Mutating a minibinder against a Gallionella hemerythrin-like protein

Target, a hemerythrin-like domain-containing protein from Gallionella sp.: MKLTWSKQLSVGNATLDAEHQHIFKLVNEVDGAIKVKQVPRFLDALKRLTDTSRLHFANEAGIARAINYRFDQHNLEHQYILNEMQIIEEELIALQGKWSESVVEHYFQFLSTWAVDHIDQDDMKMKVTLKTFPYDFQPNLIEGF

Starting binder, 63 residues: MTFKEIFKNLRKEFRKALKELRKKHGGDEDNEDDLSEDEIAAIAKLYEEHRKKRRKKFKKMIQ

Folding the sequences together gives this model.
Amino acid sequence: MKLTWSKQLSVGNATLDAEHQHIFKLVNEVDGAIKVKQVPRFLDALKRLTDTSRLHFANEAGIARAINYRFDQHNLEHQYILNEMQIIEEELIALQGKWSESVVEHYFQFLSTWAVDHIDQDDMKMKVTLKTFPYDFQPNLIEGF
Amino acid sequence: MTFKEIFKNLRKEFRKALKELRKKHGGDEDNEDDLSEDEIAAIAKLYEEHRKKRRKKFKKMIQ
């Protein structure tokens, strides 16, 4: 089963929506690589997912700051998932492709559930405020960084 | 327990801990997104313990 982004998941910001779509794509790539037991492909996809997630969280923080949206609880959840992604990578490296299909399904269910839940429970809360800004709003152009 | 329930429980534990912290030290119990430095530290610790418990179950599964 593939994780699919739809317009119902839009948070009202072009950068965040694009990053969510990219995260969904990368979760699906991790799942595909684990299922075929291609360890180098899996590690590359998981690293890209982690890197994309860090960038996404940084961009969310920048946007939230620029629209005066306080989101400290949101940030704590970001660290929770980044730490878990690191642990998943370490454990799968140690297994070197010697994992069951139930482990593959567990990883996919965890990552895909988190990705959707993050949008629904955290990012969507910013939508009411984000709707008062242009869809393509980007704070870095305004703040000089 | 499903992953959706796990994430919901994480937020439930956050709300419980914040309520207790603000009962002792003051603060608006409904303002979940503007946390003091002490509140951030306390909640970060709670989240790490939650993650460690979940990881323990996960490691058993991948044995």
């Amino acid at each position: 089963m593939k994780l699919t982004w739809s317009k119902q998941l839009s948070v009202g910001n072009a950068t965040l929506d694009a990053e969510h779509q990219h995260i969904f794509k990368l979760v699906n790539e991790v799942d595909g690589a684990i299922k075929v037991k291609q360890v180098p492909r899996f590690l590359d996809a998981l690293k890209r997912l982690t890197d994309t997630s860090r960038l996404h969280f940084a961009n969310e923080a920048g946007i939230a700051r620029a629209i005066n949206y306080r989101f400290d609880q949101h940030n704590l959840e970001h660290q929770y998932i980044l730490n878990e992604m690191q642990i998943i990578e370490e454990e799968l490296i140690a297994l070197q492709g010697k994992w069951s299909e139930s482990v593959v399904e567990h990883y996919f269910q965890f990552l895909s559930t988190w990705a959707v839940d993050h949008i629904d429970q955290d990012d969507m809360k910013m939508k009411v405020t984000l709707k008062t800004f242009p869809y393509d709003f980007q704070p870095n152009l305004i703040e000089g960084f | 327990m499903t992953f959706k329930e796990i994430f919901k429980n994480l937020r439930k534990e956050f709300r419980k801990a914040l309520k207790e912290l603000r009962k002792k030290h003051g603060g608006d119990e409904d303002n979940e997104d503007d946390l003091s430095e002490d509140e951030i530290a306390a909640i970060a610790k709670l989240y790490e313990e939650h993650r460690k418990k979940r990881r323990k179950k996960f490691k058993k599964m991948i044995q």

The site was a mostly helical face of the target, with exposed aromatics (Y80, F110, W114), many carboxylates (E77, E84, E91, D117, D122) and a loop at Y69 to F71. The binder met it with two helices and their connecting loop. Below, residues numbered up to 63 are the binder's, and higher numbers are the target's. All structures and outcomes here came from computation, and none was measured.

Trial 1. Judged against the starting design, K4E with D33A conferred greatly diminished predicted binding. K4, in the first helix, had only grazed target T113, while loop residue D33 had lain against R70 and F71, making backbone hydrogen bonds to F71 and D72. The variant could not be placed reliably. Both mutations were dropped, and the start remained the current lead.

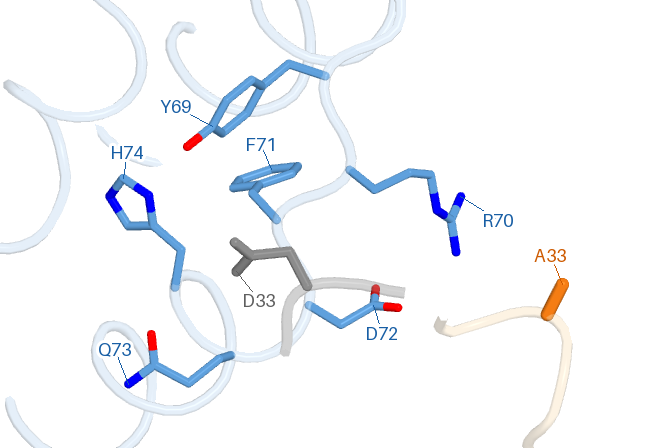
D33A laid onto the earlier pose beside target Y69 to H74, with the old side chain gray, the new one orange and target residues blue. Only one of the repeated predictions is pictured each time, with dashes for its possible hydrogen bonds; the text counts only contacts that most of the models share.

Trial 2. Predicted binding under D34E and R54K was impaired. Both kept their charge, yet loop residue 34 lost its salt bridge to target R70. In the second helix, K54 gave up the arginine's bridge to E84 and packing on F110, merely brushing Y80. Side-chain geometry probably mattered as well as charge.

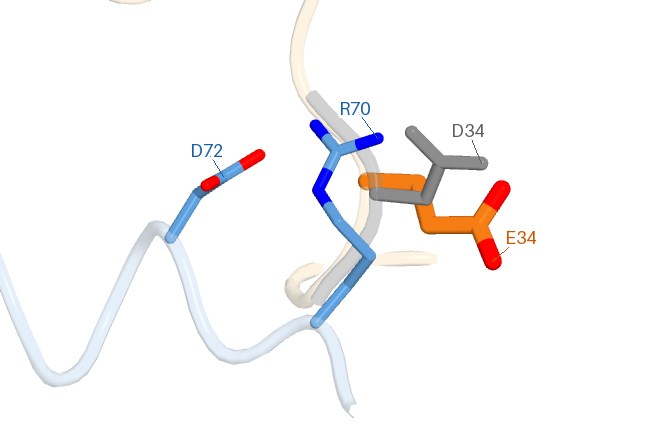
D34E with target R70 and D72.

Trial 3. What D33I and R54W produced was much weaker predicted binding, with no dependable pose. Isoleucine put a branched hydrophobe into an acidic loop, and tryptophan could not replace the arginine's ion pair with target E84. Either might have been responsible.

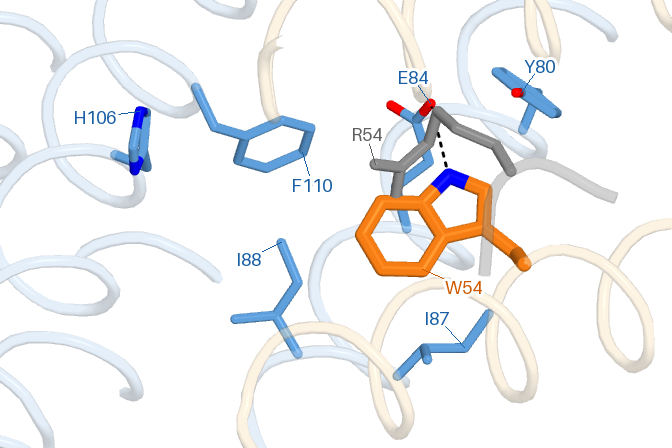
R54W among target Y80, E84, I87, I88, H106 and F110.

Trial 4. The I40V, R55K variant was predicted to be a weaker binder than the current lead. In the second helix, V40 lost the isoleucine's contact with target D72 and only skimmed L76. K55 still rested on I87 but no longer paired with E91, perhaps for want of arginine's reach. R54 picked up E91, but the pair still fell short.

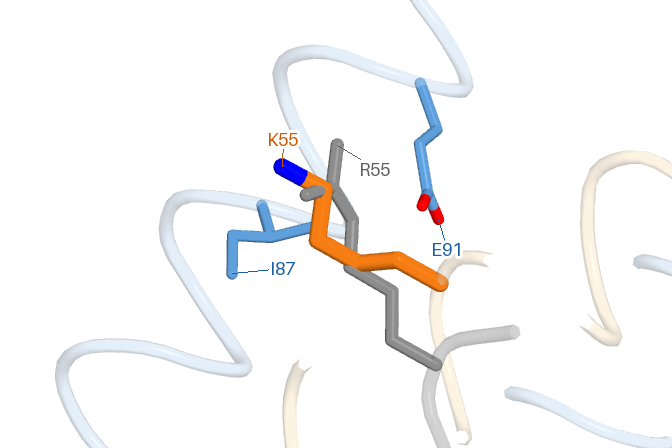
R55K with target I87 and E91.

Trial 5. The F3L, L35N variant performed far worse than the current lead in the prediction, and its position on the target was uncertain. F3 had covered target H106, Q109, F110 and T113, while loop residue L35 had packed and hydrogen-bonded against D72. Both mutations reduced nonpolar surface, a plausible cost.

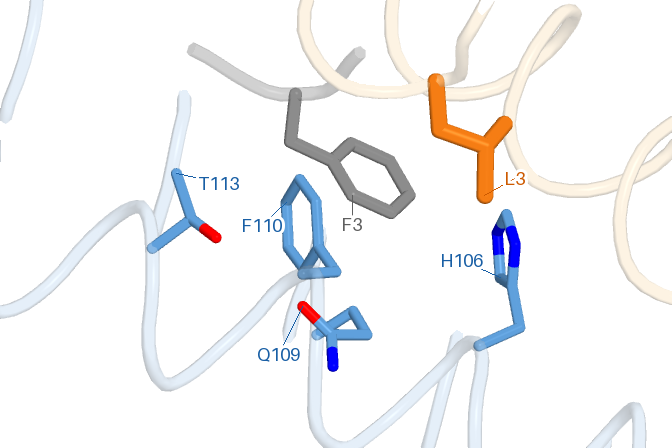
F3L laid onto the earlier pose, near target H106, Q109, F110 and T113.

Trial 6. Judged against the current lead, D33N with R54K conferred sharply diminished predicted binding. N33 kept its packing and the backbone bond to target D72 but lost the one to F71. This time K54 held E84, though it again left F110. Elsewhere, R11 lost its salt bridge to D117, and R51 its bridge to E84, so the damage may have been distributed.

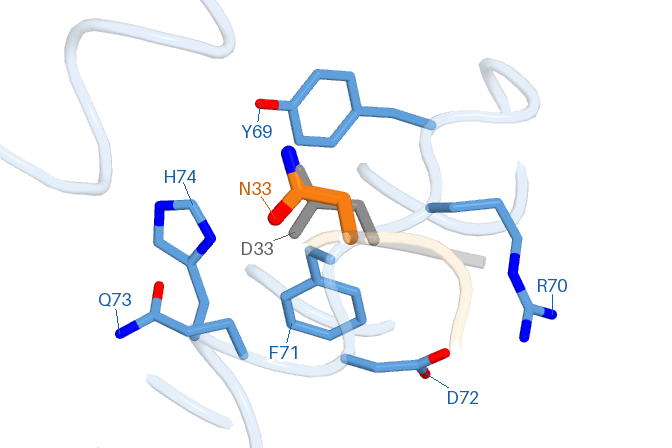
D33N beside target Y69 to H74.

Trial 7. Modelled binding under D34N and L35Y was severely impaired, and no trustworthy pose emerged. Asparagine removed the charge that had paired with target R70, while tyrosine brought a large ring to where leucine had fitted against D72.

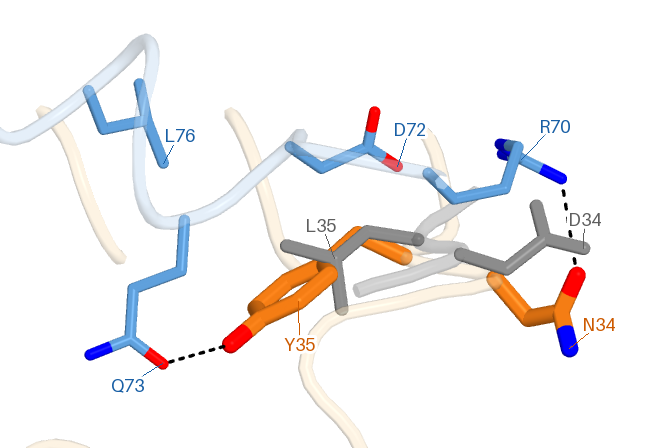
D34N and L35Y near target R70, D72, Q73 and L76.

Trial 8. What K4R and L35Y produced was far weaker predicted binding, again without a reliable pose. K4R conserved the charge at a marginal contact, so suspicion fell on L35Y. Every replacement of L35 had accompanied a large loss, suggesting that leucine suited the spot beside target D72, although none was tested alone.

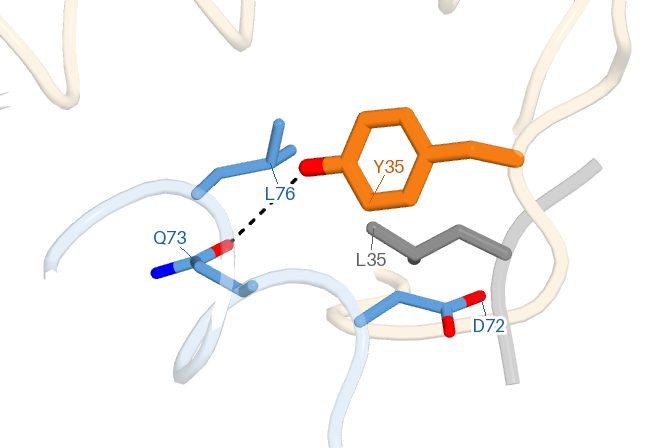
L35Y near target D72, Q73 and L76.

Trial 9. The R55Q, K59T variant was expected to be a weaker binder than the current lead. Like lysine before it, Q55 kept target I87 but lost the salt bridge to E91. Nearby, T59 gave up the lysine's faint contact with E91. Removing positive charge beside that glutamate probably hurt.

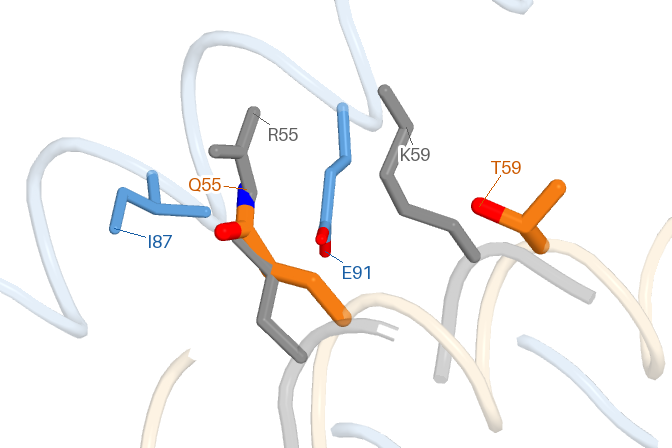
R55Q and K59T with target I87 and E91.

Trial 10. The F7L, R51Q variant was predicted to perform about on par with the current lead. In the first helix, residue 7 left target F110, T113, W114 and D117 for E77 and Q121, while F3 took up W114. In the second, Q51 traded the salt bridge to E84 for a hydrogen bond to the Y80 backbone. The new contacts may have offset the losses, but neither mutation was kept.

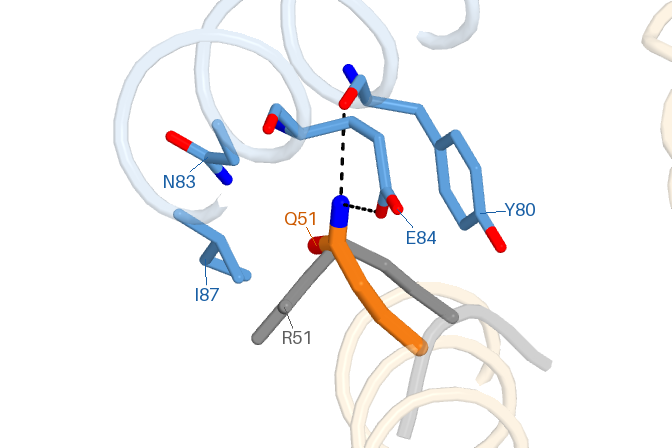
R51Q with target Y80, N83, E84 and I87.

Trial 11. Judged against the current lead, R11Y with R51K conferred greatly diminished predicted binding and left the pose unresolved. From the first helix, R11 had formed salt bridges with target E77, D117 and D122, which tyrosine could not do. Since position 51 had tolerated glutamine, R11Y was the likelier cause.

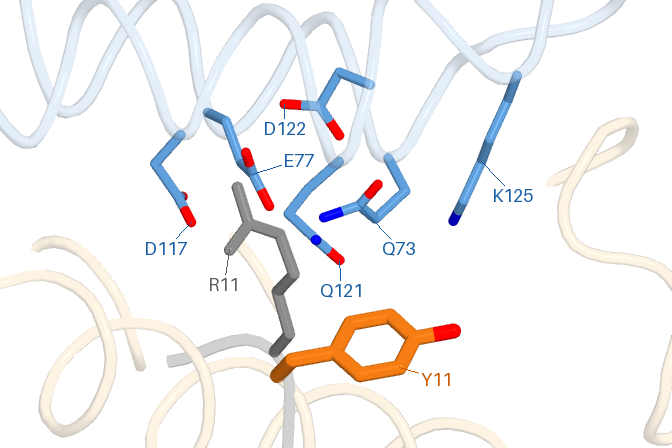
R11Y laid onto the earlier pose, among target Q73, E77, D117, Q121, D122 and K125.

Trial 12. Predicted binding under F7V and I40K was improved, and this variant became the current lead. The binder shifted on the target. The smaller V7 kept F110 and T113, left W114 and D117, and gained Q109, while F3 moved onto S102 and E105. K40 placed a positive charge near D72 but made only slight contact with it and L76. Valine may have let the helix reseat, though the two effects were not separated.

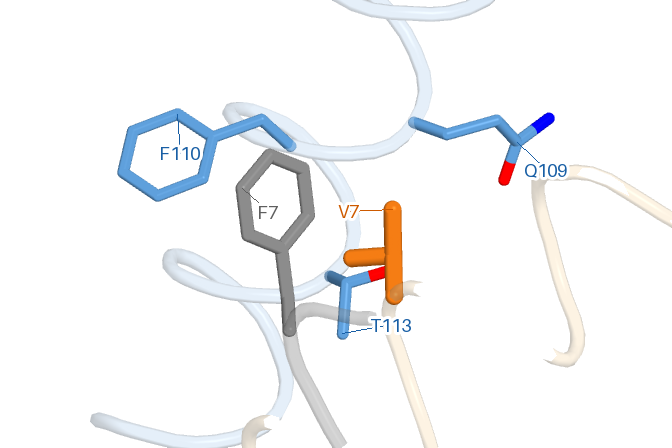
F7V with target Q109, F110 and T113, the old binder laid onto the new pose.

Trial 13. What D34S and M61E produced was weaker predicted binding. S34 lost the salt bridge to target R70. Near the end of the second helix, methionine had lain across S102, V103 and H106, whereas glutamate found no lasting contact, as might be expected of a charge facing a partly nonpolar patch. Both were discarded.

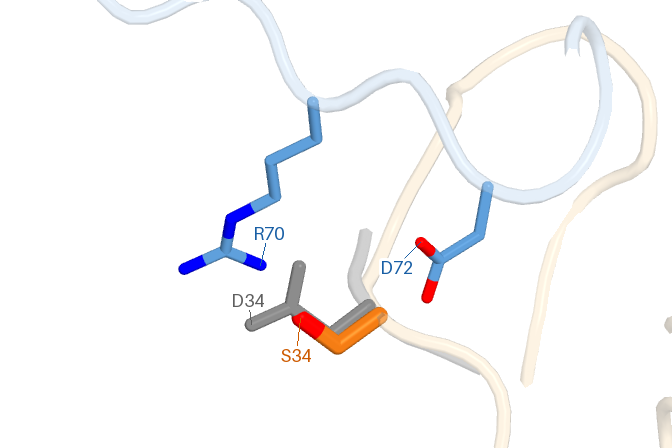
D34S with target R70 and D72.

Trial 14. The E29P, D33Q variant was predicted to be a stronger binder than the current lead, and replaced it. Direct contacts explained little: position 29 still just grazed target K125, and D33, by now only brushing R70, became a glutamine that brushed R70 and D72. However, binder E32 gained packing on F71 and hydrogen bonds to the backbone of D72 and Q73. Proline may have favored this loop shape, and the shifted pose may have freed position 33, whose earlier replacements had all accompanied large losses.

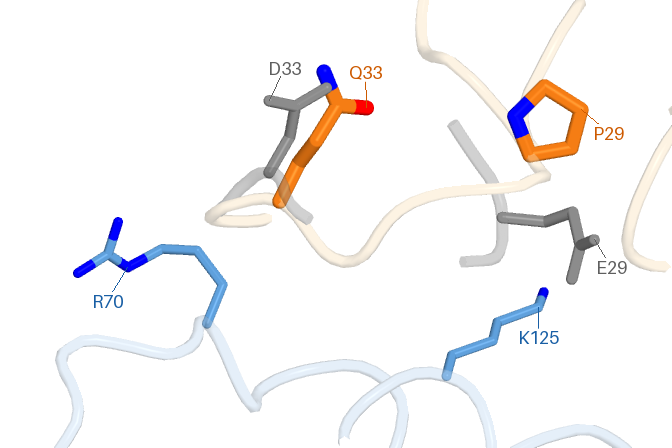
E29P and D33Q with target R70 and K125.

Trial 15. The E32D, H50Y variant performed roughly on par with the current lead in the model. The shorter D32 lost packing on target Y69 and H74 but kept the hydrogen bonds to the D72 to H74 backbone, suggesting that either carboxylate could serve. In the second helix, Y50 still packed on Y80, without the histidine's hydrogen bond. The lead was unchanged.

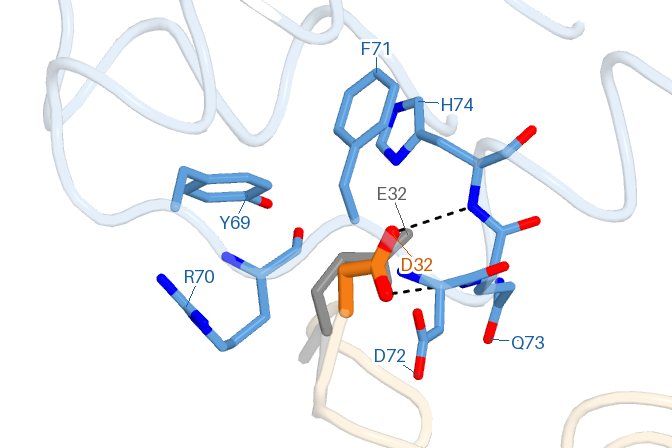
E32D beside target Y69 to H74.

Trial 16. Judged against the current lead, R11L with D30W conferred much diminished predicted binding. L11 touched target W114 and D117 but forfeited the salt bridges to E77, D117 and D122. Loop residue 30, formerly just reaching K125, now packed on A64, R65, N68 and Y69 as the pose shifted. The added packing apparently could not make up for the lost arginine, and both mutations were dropped.

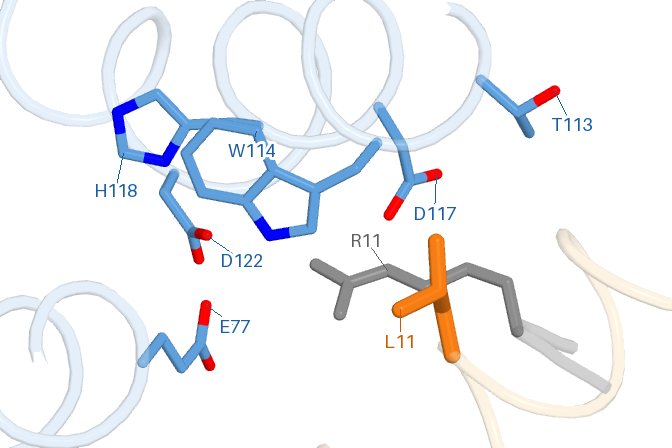
R11L among target E77, T113, W114, D117, H118 and D122.

The best design came from trial 14 and carried F7V, E29P, D33Q and I40K. It was predicted to bind far better than the start, with a confidently modelled interface.

Final binder: MTFKEIVKNLRKEFRKALKELRKKHGGDPDNEQDLSEDEKAAIAKLYEEHRKKRRKKFKKMIQ

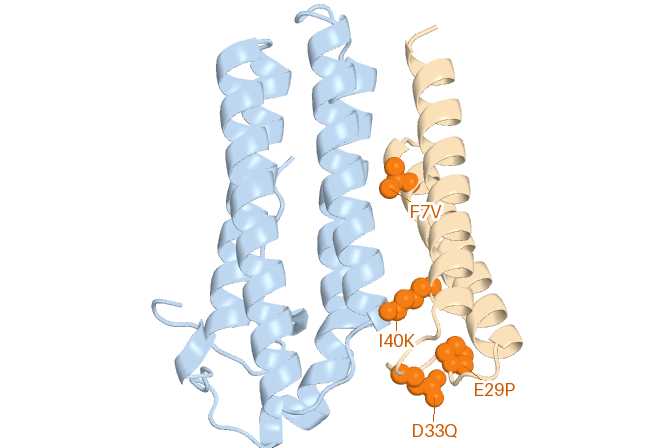
The final complex, with the target pale blue, the binder pale orange and side chains changed from the start as orange spheres.

The predictions favored a binder that answered this target's carboxylates with arginines: R11 for E77, D117 and D122, and R54 and R55 for E84 and E91. In the final model, R15 added bridges to D117 and D122, and K40 paired with D72. The binder loop did best with a carboxylate at 32 against the D72 to H74 backbone, aspartate at 34 for R70, and leucine at 35, supported by the P29 and Q33 pair. Packing came from F3 and a small V7 near target Q109, Y47 and H50 on Y80, and F58 and M61 around H106. Positions 32, 50 and 51 showed some latitude. With the caveat that mutations were always tested in pairs, the predictions argued against replacing R11, R54 or R55 (even with lysine at the latter two), altering D34 or L35, or putting an acid at 61.